The target was the hydrogenase maturation factor HypA from a Chloroflexota bacterium, a member of a family that helps deliver nickel to hydrogenases.

Target sequence: MHELGIAQEMLKVALEYATKNNASHITQFSVAMSAAADESEESLKFHFEHVTRGTIAEGARVDITRVPVPVKCLECGNDFEWTPELIACPKCASPRIRALPQDEFKLTSIEVE

The site of interest combined strand residues, including V69, V71, W82 and I97, with loops bearing A36, D38, P84, E85, I87 and P95. It therefore offered nonpolar side chains alongside charged ones. The binder was a nanobody of 116 residues, numbered here sequentially along the chain, as is the target, rather than by an antibody scheme.

Starting nanobody: QVQLQESGGGLVQAGGSLRLSCVASGRTYSNGNMVWFRQAPGKERKFVAAIRKDRTAYAESVKGRFTISRDNAKNTVHLQMNSLKPEDTAVYYCHSLYLLYNGEYWGKGTQVTVSS

Predicted structure:
């Protein structure tokens, strides 16, 4: 499942970071989630609760921020920020748009003790 | 990867109606746009109608005559074309864009021919 793999990878990165900093617990994950991602925030949080059981991150809060998608219109070249409310380019009304490189999910920070 | 398959094209007299269907198979996402384009002989491919969730958009030349709708349970998009005109003659393409993967997908097209 795509969401489970994402949560597992973020946990791995977080545990490596916490170990390097001699932390005893991870209390919060801060995650940037693309506005274009299909997954719900609730689904991602559910998978975090599952994968953190038995680790120093068990019980950690998950703070999710939805971030806009930078896109380029393939018809007129307009650069803009896509949000779910947009169906087409605001300049030329073309629905042909392409996302600029970005991560679907990004672990932006963790809080530790 | 996504595959798109159009159907429902054909020959119809001016004033008639056709209903096009586009079935998506493979990996699909509910946040993607499903779009109809058309290409008349010797012309560039042009936007016709788009749908995402409950929002729709139409090219001015088809407003009031064409209606786009979506059945997410069947991963199918429909284009109801009424009051057809000879200038609606084109190959109609189903298009899908999945932004995070930059997956731009096109069907092979279905021919619509409107005779006068």
């Amino acid at each position: 499942m795509h969401e489970l793999g994402i949560a597992q990878e973020m946990l791995k990165v977080a545990l490596e970071y916490a170990t390097k900093n001699n932390a005893s617990h991870i209390t919060q994950f801060s995650v940037a989630m693309s506005a274009a991602a299909d997954e719900s925030e609730e689904s991602l949080k559910f998978h975090f609760e599952h994968v953190t059981r038995g680790t120093i991150a068990e019980g950690a809060r998950v703070d999710i921020t939805r971030v806009p998608v930078p896109v380029k219109c393939l018809e007129c070249g307009n650069d803009f920020e896509w949000t779910p409310e947009l169906i087409a380019c605001p300049k030329c009304a073309s629905p042909r748009i392409r996302a600029l490189p970005q991560d679907e999910f990004k672990l932006t920070s963790i809080e530790v003790e | 990867q996504v595959q798109l398959q159009e159907s429902g094209g054909g020959l119809v007299q001016a004033g008639g109606s056709l209903r096009l269907s586009c079935v998506a198979s493979g990996r699909t996402y509910s946040n993607g746009n499903m779009v109809w384009f058309r290409q008349a002989p010797g012309k560039e491919r042009k936007f016709v109608a788009a749908i995402r969730k409950d929002r729709t958009a139409y090219a001015e030349s088809v407003k009031g005559r064409f209606t786009i709708s979506r059945d997410n349970a069947k991963n199918t998009v429909h284009l109801q074309m009424n009051s057809l005109k000879p200038e609606d003659t084109a190959v109609y393409y189903c298009h899908s864009l999945y932004l995070l993967y930059n997956g731009e997908y096109w069907g092979k097209g279905t021919q619509v021919t409107v005779s006068s």

All structures and all changes in binding were computed, and none was checked by experiment. Each candidate was made by mutating the working design, the best nanobody found up to that point, and was compared with it. The starting sequence, which could not be placed on the target with confidence, filled that role first.

The first candidate combined N31T in CDR1, R55G in CDR2 and L97E in CDR3, and its predicted affinity was lower. Neither it nor its parent had a reliable binding geometry, so contacts could not explain the difference. The mutations were dropped.

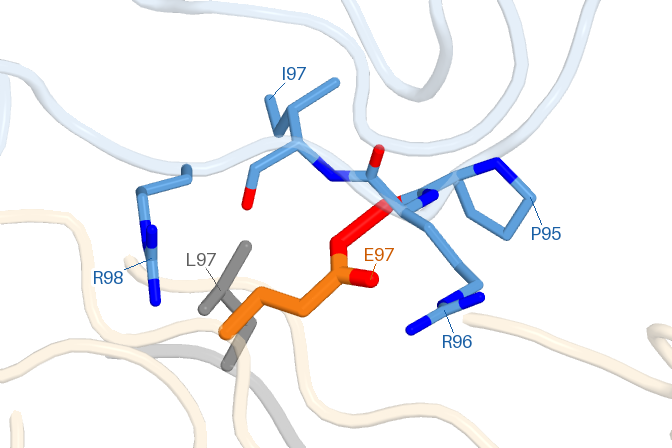
L97E near target P95, R96, I97 and R98, with the old side chain gray, the new one orange and target residues blue. In every panel, a dashed line is a polar contact in that particular model; only those that persist from model to model count as bonds in the text.

With N33I in CDR1 and R52Y in CDR2, predicted affinity rose sharply, and a well-defined complex appeared. The nanobody's I33 lay against target W82, while its Y52 touched W82, P84 and I87. A polar amide and a charged side chain had given way to groups suited to covering a nonpolar patch, which plausibly explained the gain, although the credit could not be divided between them. This candidate became the working design.

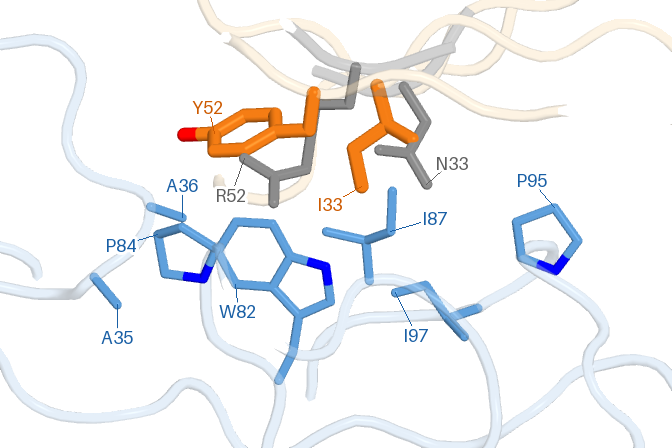
R52Y and N33I with target residues including W82, P84 and I87.

I33V gave a poorer predicted binder. Valine is just one carbon smaller than isoleucine, yet it only grazed target W82, and the nanobody's L99 also lost touch with target V69 and V71. The extra reach of isoleucine seemed to help seat the neighboring CDR3, and I33 was retained.

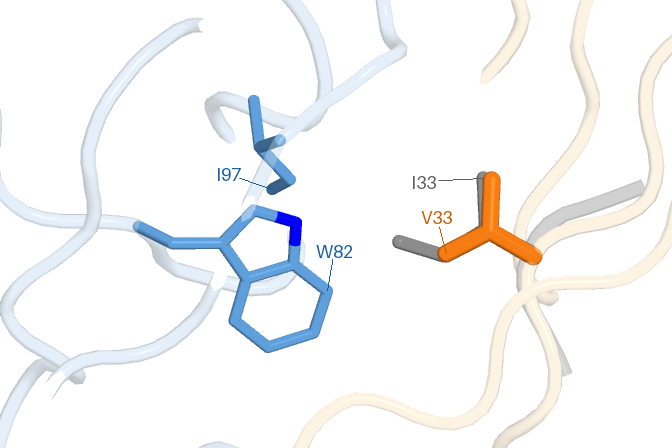
I33V beside target W82 and I97.

Predicted affinity fell steeply with L99M in CDR3. Leucine had nestled among target A36, V69, V71, W82, I97 and A99, whereas methionine kept only W82, I97 and A99. Both side chains are hydrophobic, so the likely issue was shape: branched leucine filled this pocket in a way that a slender, flexible chain did not.

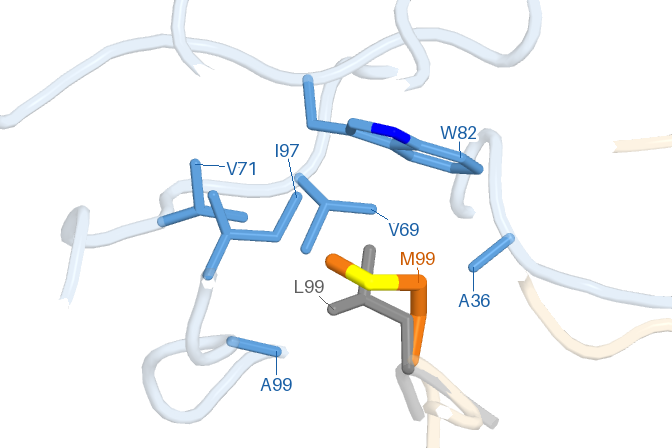
L99M among target A36, V69, V71, W82, I97 and A99.

A candidate carrying A50S and Y52L in CDR2, with N102Y in CDR3, was a much poorer predicted binder and had no dependable placement. In the working design, A50 had touched target P95, and Y52 had covered the W82 patch. The nanobody's N102 had rested against target R98 and A99, hydrogen bonding to the backbone of A99. Any of these interactions could have been the critical loss.

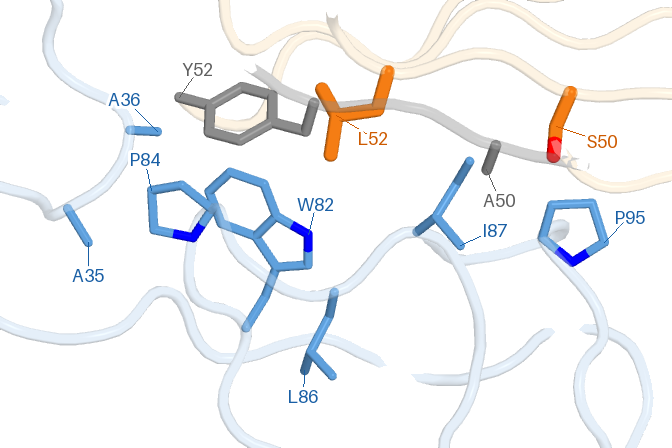
Y52L and A50S with target residues including W82, P84, I87 and P95.

Next came T28I, I33Q and Y52R, which together made predicted affinity lower. Nanobody position 28 had no lasting contact before or after. Q33 left target W82 for I87, hydrogen bonding to its backbone. R52 still touched target W82 and P84 and bonded to the P84 backbone, but it lost I87, while the nanobody's L99 lost target A36. The new hydrogen bonds apparently did not repay the disrupted nonpolar packing.

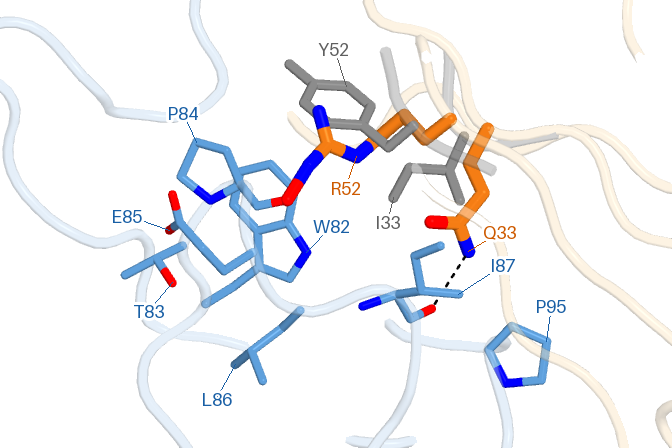
Y52R and I33Q with target residues including W82, P84 and I87.

The single CDR3 mutation L100G caused predicted affinity to fall a long way, and the complex could no longer be modelled confidently. Leucine had lain against target A36 and E104. Glycine removes the side chain and also makes the backbone more flexible, so the cost may have come from both lost contact and a looser loop.

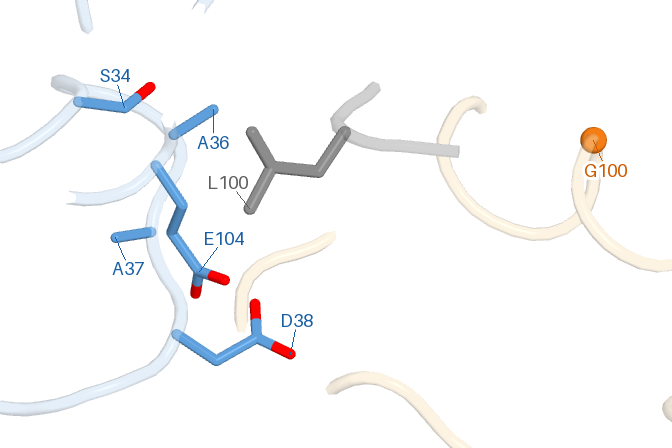
L100G, laid onto the earlier design's pose, near target S34, A36, A37, D38 and E104.

A50L, Y52P and L99F together produced a far poorer predicted binder, with no convincing position on the target. The mutations added bulk opposite target P95, replaced the ring covering W82 with a backbone-constraining proline, and put a rigid aromatic group where leucine had fitted beside V69 and V71. Each was a plausible source of trouble, but none was isolated.

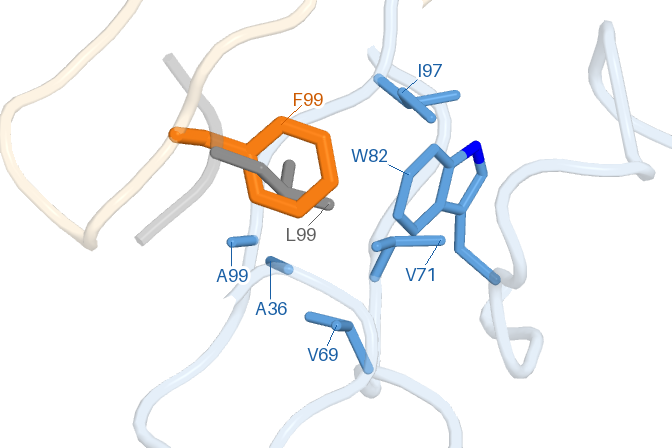
L99F with target A36, V69, V71, W82, I97 and A99.

For the pair A50V and Y52M, predicted affinity was lower. V50 kept target P95 and additionally reached I87, but M52 retained only W82, giving up the tyrosine's contacts with P84 and I87. Elsewhere, the nanobody's I33 lost target W82, and its L99 lost A36 and V69. A local gain thus came with thinner packing across the core of the interface.

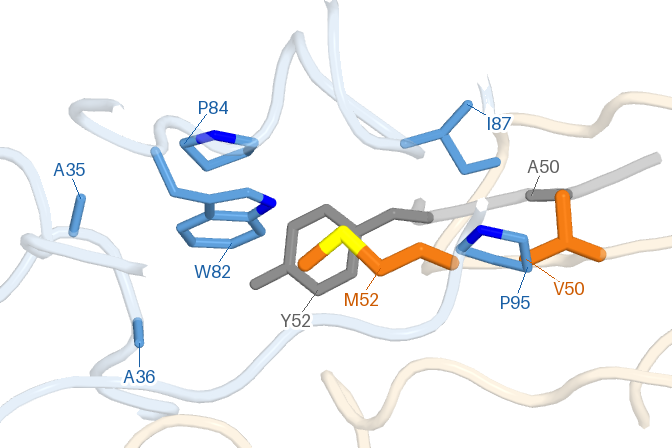
Y52M and A50V with target residues including W82, P84, I87 and P95.

Y52L on its own left predicted affinity essentially unchanged. Like tyrosine, leucine touched target W82, P84 and I87, suggesting that an aromatic ring was not essential. CDR1 rearranged: Y29 and the S30 backbone engaged target D38, while N31 traded D38 for a hydrogen bond to the A37 backbone. The nanobody's I33 lost target W82, and its L99 lost A36. With no net gain, Y52 stayed. The result also pointed to A50S or N102Y, or the combination, as the problem in the earlier candidate containing Y52L.

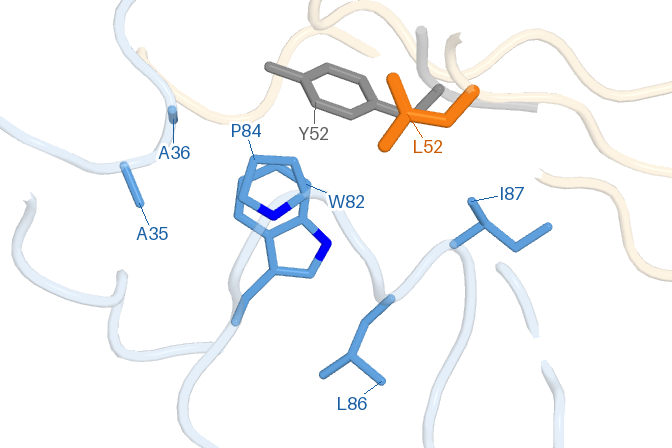
Y52L with target residues including W82, P84 and I87.

After Y52A, predicted affinity was far lower and the nanobody had no reliable placement. A methyl group presumably could not span target W82, P84 and I87. Read beside the leucine result, this suggested that the position needed substantial nonpolar bulk.

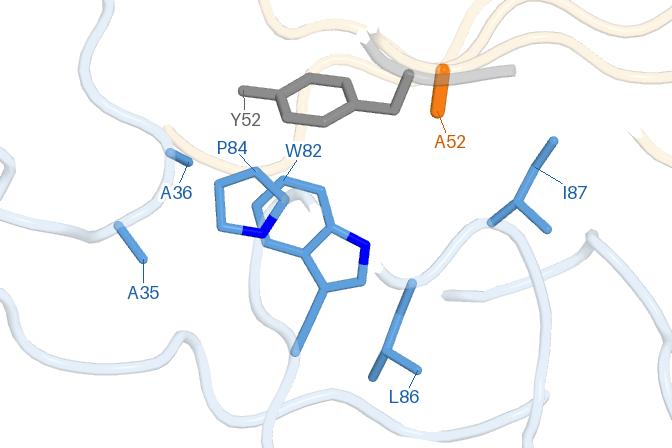
Y52A opposite target W82, P84, I87 and nearby residues.

The CDR2 mutation R55T made a much better predicted binder. Arginine had touched target P84 and E85 and formed a salt bridge with E85. Threonine gave up that charge pair, but it hydrogen bonded to the P84 backbone and sat against E85 and I87. Exposed salt bridges often contribute little because water competes for both partners, and a short side chain offering a hydroxyl and a methyl group probably fitted this loop more snugly. T55 joined I33 and Y52 in the working design.

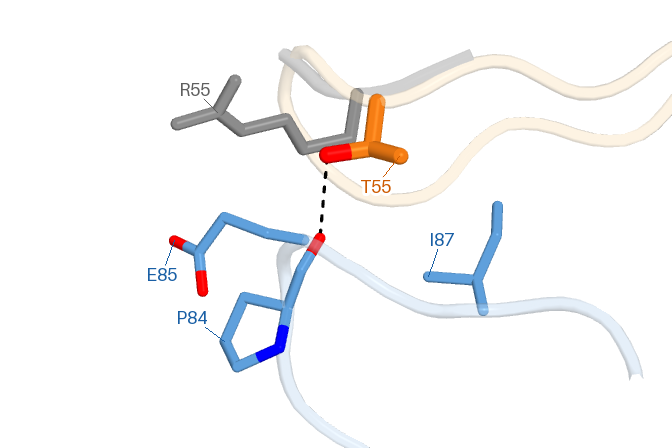
R55T beside target P84, E85 and I87.

On this background, Y52L with L97A made predicted affinity fall markedly. L52 again covered target W82, P84 and I87, but the nanobody's A97 scarcely reached target I97, which leucine had contacted. CDR1 shifted around target A36 and D38, I33 lost target W82, and T55 lost its hydrogen bond to P84. The earlier tolerance of Y52L made L97A a suspect, although leucine at 52 might also have been less compatible with T55.

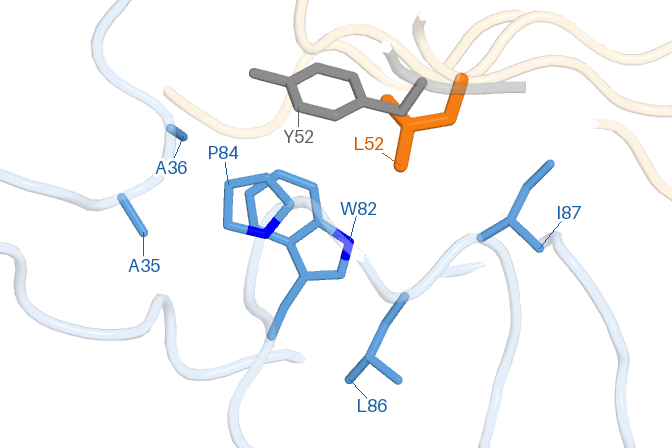
Y52L near target A35, A36, W82, P84, L86 and I87.

Predicted affinity was also much lower for A50I, Y52G and T55S, and no trustworthy complex emerged. This candidate enlarged the residue facing target P95, removed the side chain covering W82, and took the methyl group from the residue beside E85 and I87. The glycine result was consistent with Y52A, but the other mutations could have contributed.

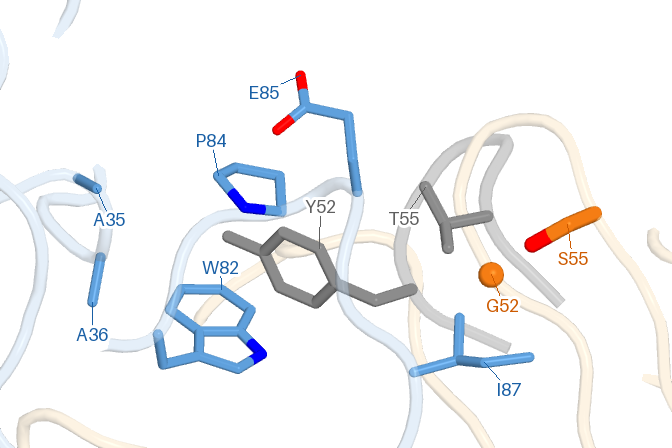
Y52G and T55S with target residues including W82, P84, E85 and I87.

The combination of I33Y, L99T and L100G was a far poorer predicted binder, again without a settled geometry. It put a large ring where isoleucine had met target W82, a small polar residue in the pocket lined by V69 and V71, and no side chain where leucine had met A36, A37 and E104. L100G had already been costly alone, so little could be concluded about the others.

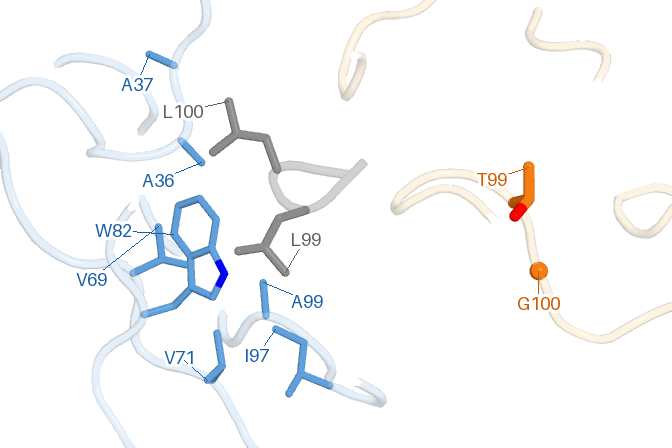
L99T and L100G, laid onto the earlier design's pose, with target residues including A36, V69, V71 and W82.

With Y52W, predicted affinity fell. Tryptophan kept target W82, P84 and I87 and added A36, while the nanobody's T55 gained contact with target P84. These additions did not explain the decline. The larger ring may have fitted with some strain, a reminder that touching more of a target need not mean fitting it better.

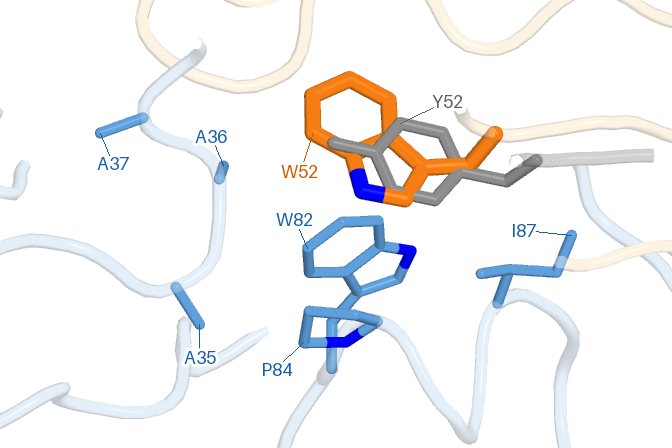
Y52W with target residues including A36, W82, P84 and I87.

G32N in CDR1, together with G103R and E104D in CDR3, made predicted affinity rise. None of these nanobody positions held a persistent contact before or after, but their neighbors shifted. N31 gained a hydrogen bond to the target A36 backbone, L100 reached target S34, and Y101 hydrogen bonded to target E104. Meanwhile, the nanobody's L97 lost target I97, and its L99 lost A36. Replacing glycines may have reshaped or steadied the loops, though no single mutation could be credited. All were kept.

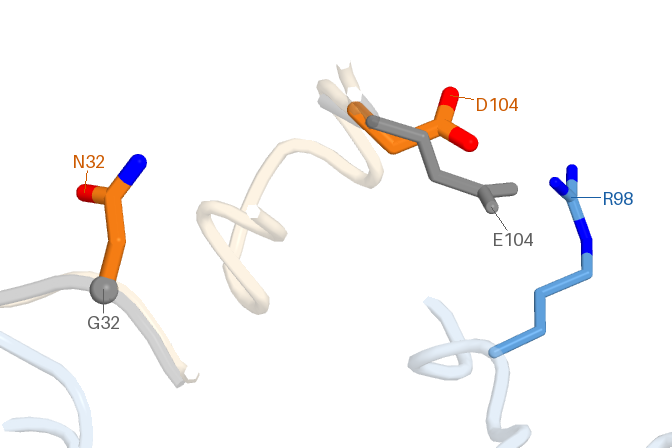
E104D and G32N in the nanobody, with target R98.

That candidate was the best overall and a far better predicted binder than the start, with a confidently modelled interface. It carried G32N, N33I, R52Y, R55T, G103R and E104D.

Final nanobody: QVQLQESGGGLVQAGGSLRLSCVASGRTYSNNIMVWFRQAPGKERKFVAAIYKDTTAYAESVKGRFTISRDNAKNTVHLQMNSLKPEDTAVYYCHSLYLLYNRDYWGKGTQVTVSS

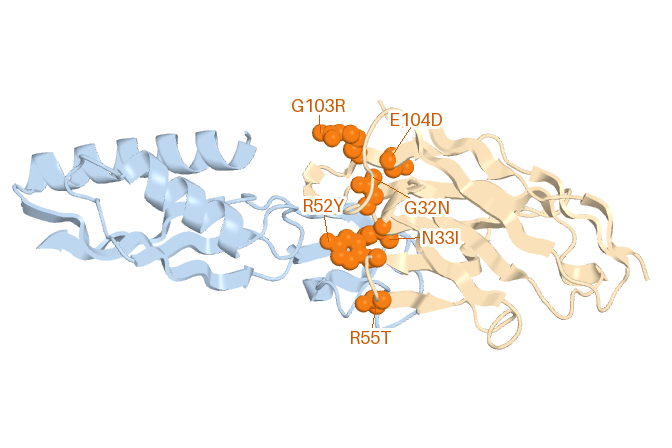
The final complex, with the target pale blue, the nanobody pale orange and side chains that differ from the start as orange spheres.

Taken together, the predictions favored closely fitted nonpolar packing around target W82. In the nanobody, that meant isoleucine at 33, leucine at 99 in the pocket lined by target V69, V71, W82, I97 and A99, and leucine at 100 against target S34, A36 and E104. Position 52 needed enough bulk to span target W82, P84 and I87, with tyrosine retained and leucine comparable in the one setting where it was tested alone. The nanobody's V35, F47 and A50 met target P95, and its F37 met R96.

Around this core, the models favored neutral polar side chains: T55 bonding to the target P84 backbone, N31 to the A36 backbone, N102 to the A99 backbone, and Y101 to target E104. They argued against shortening the nanobody's I33, stripping the side chain from 52 or 100, and substituting methionine at 99 or tryptophan at 52. At 55, they preferred compact threonine to arginine, even at the price of a salt bridge.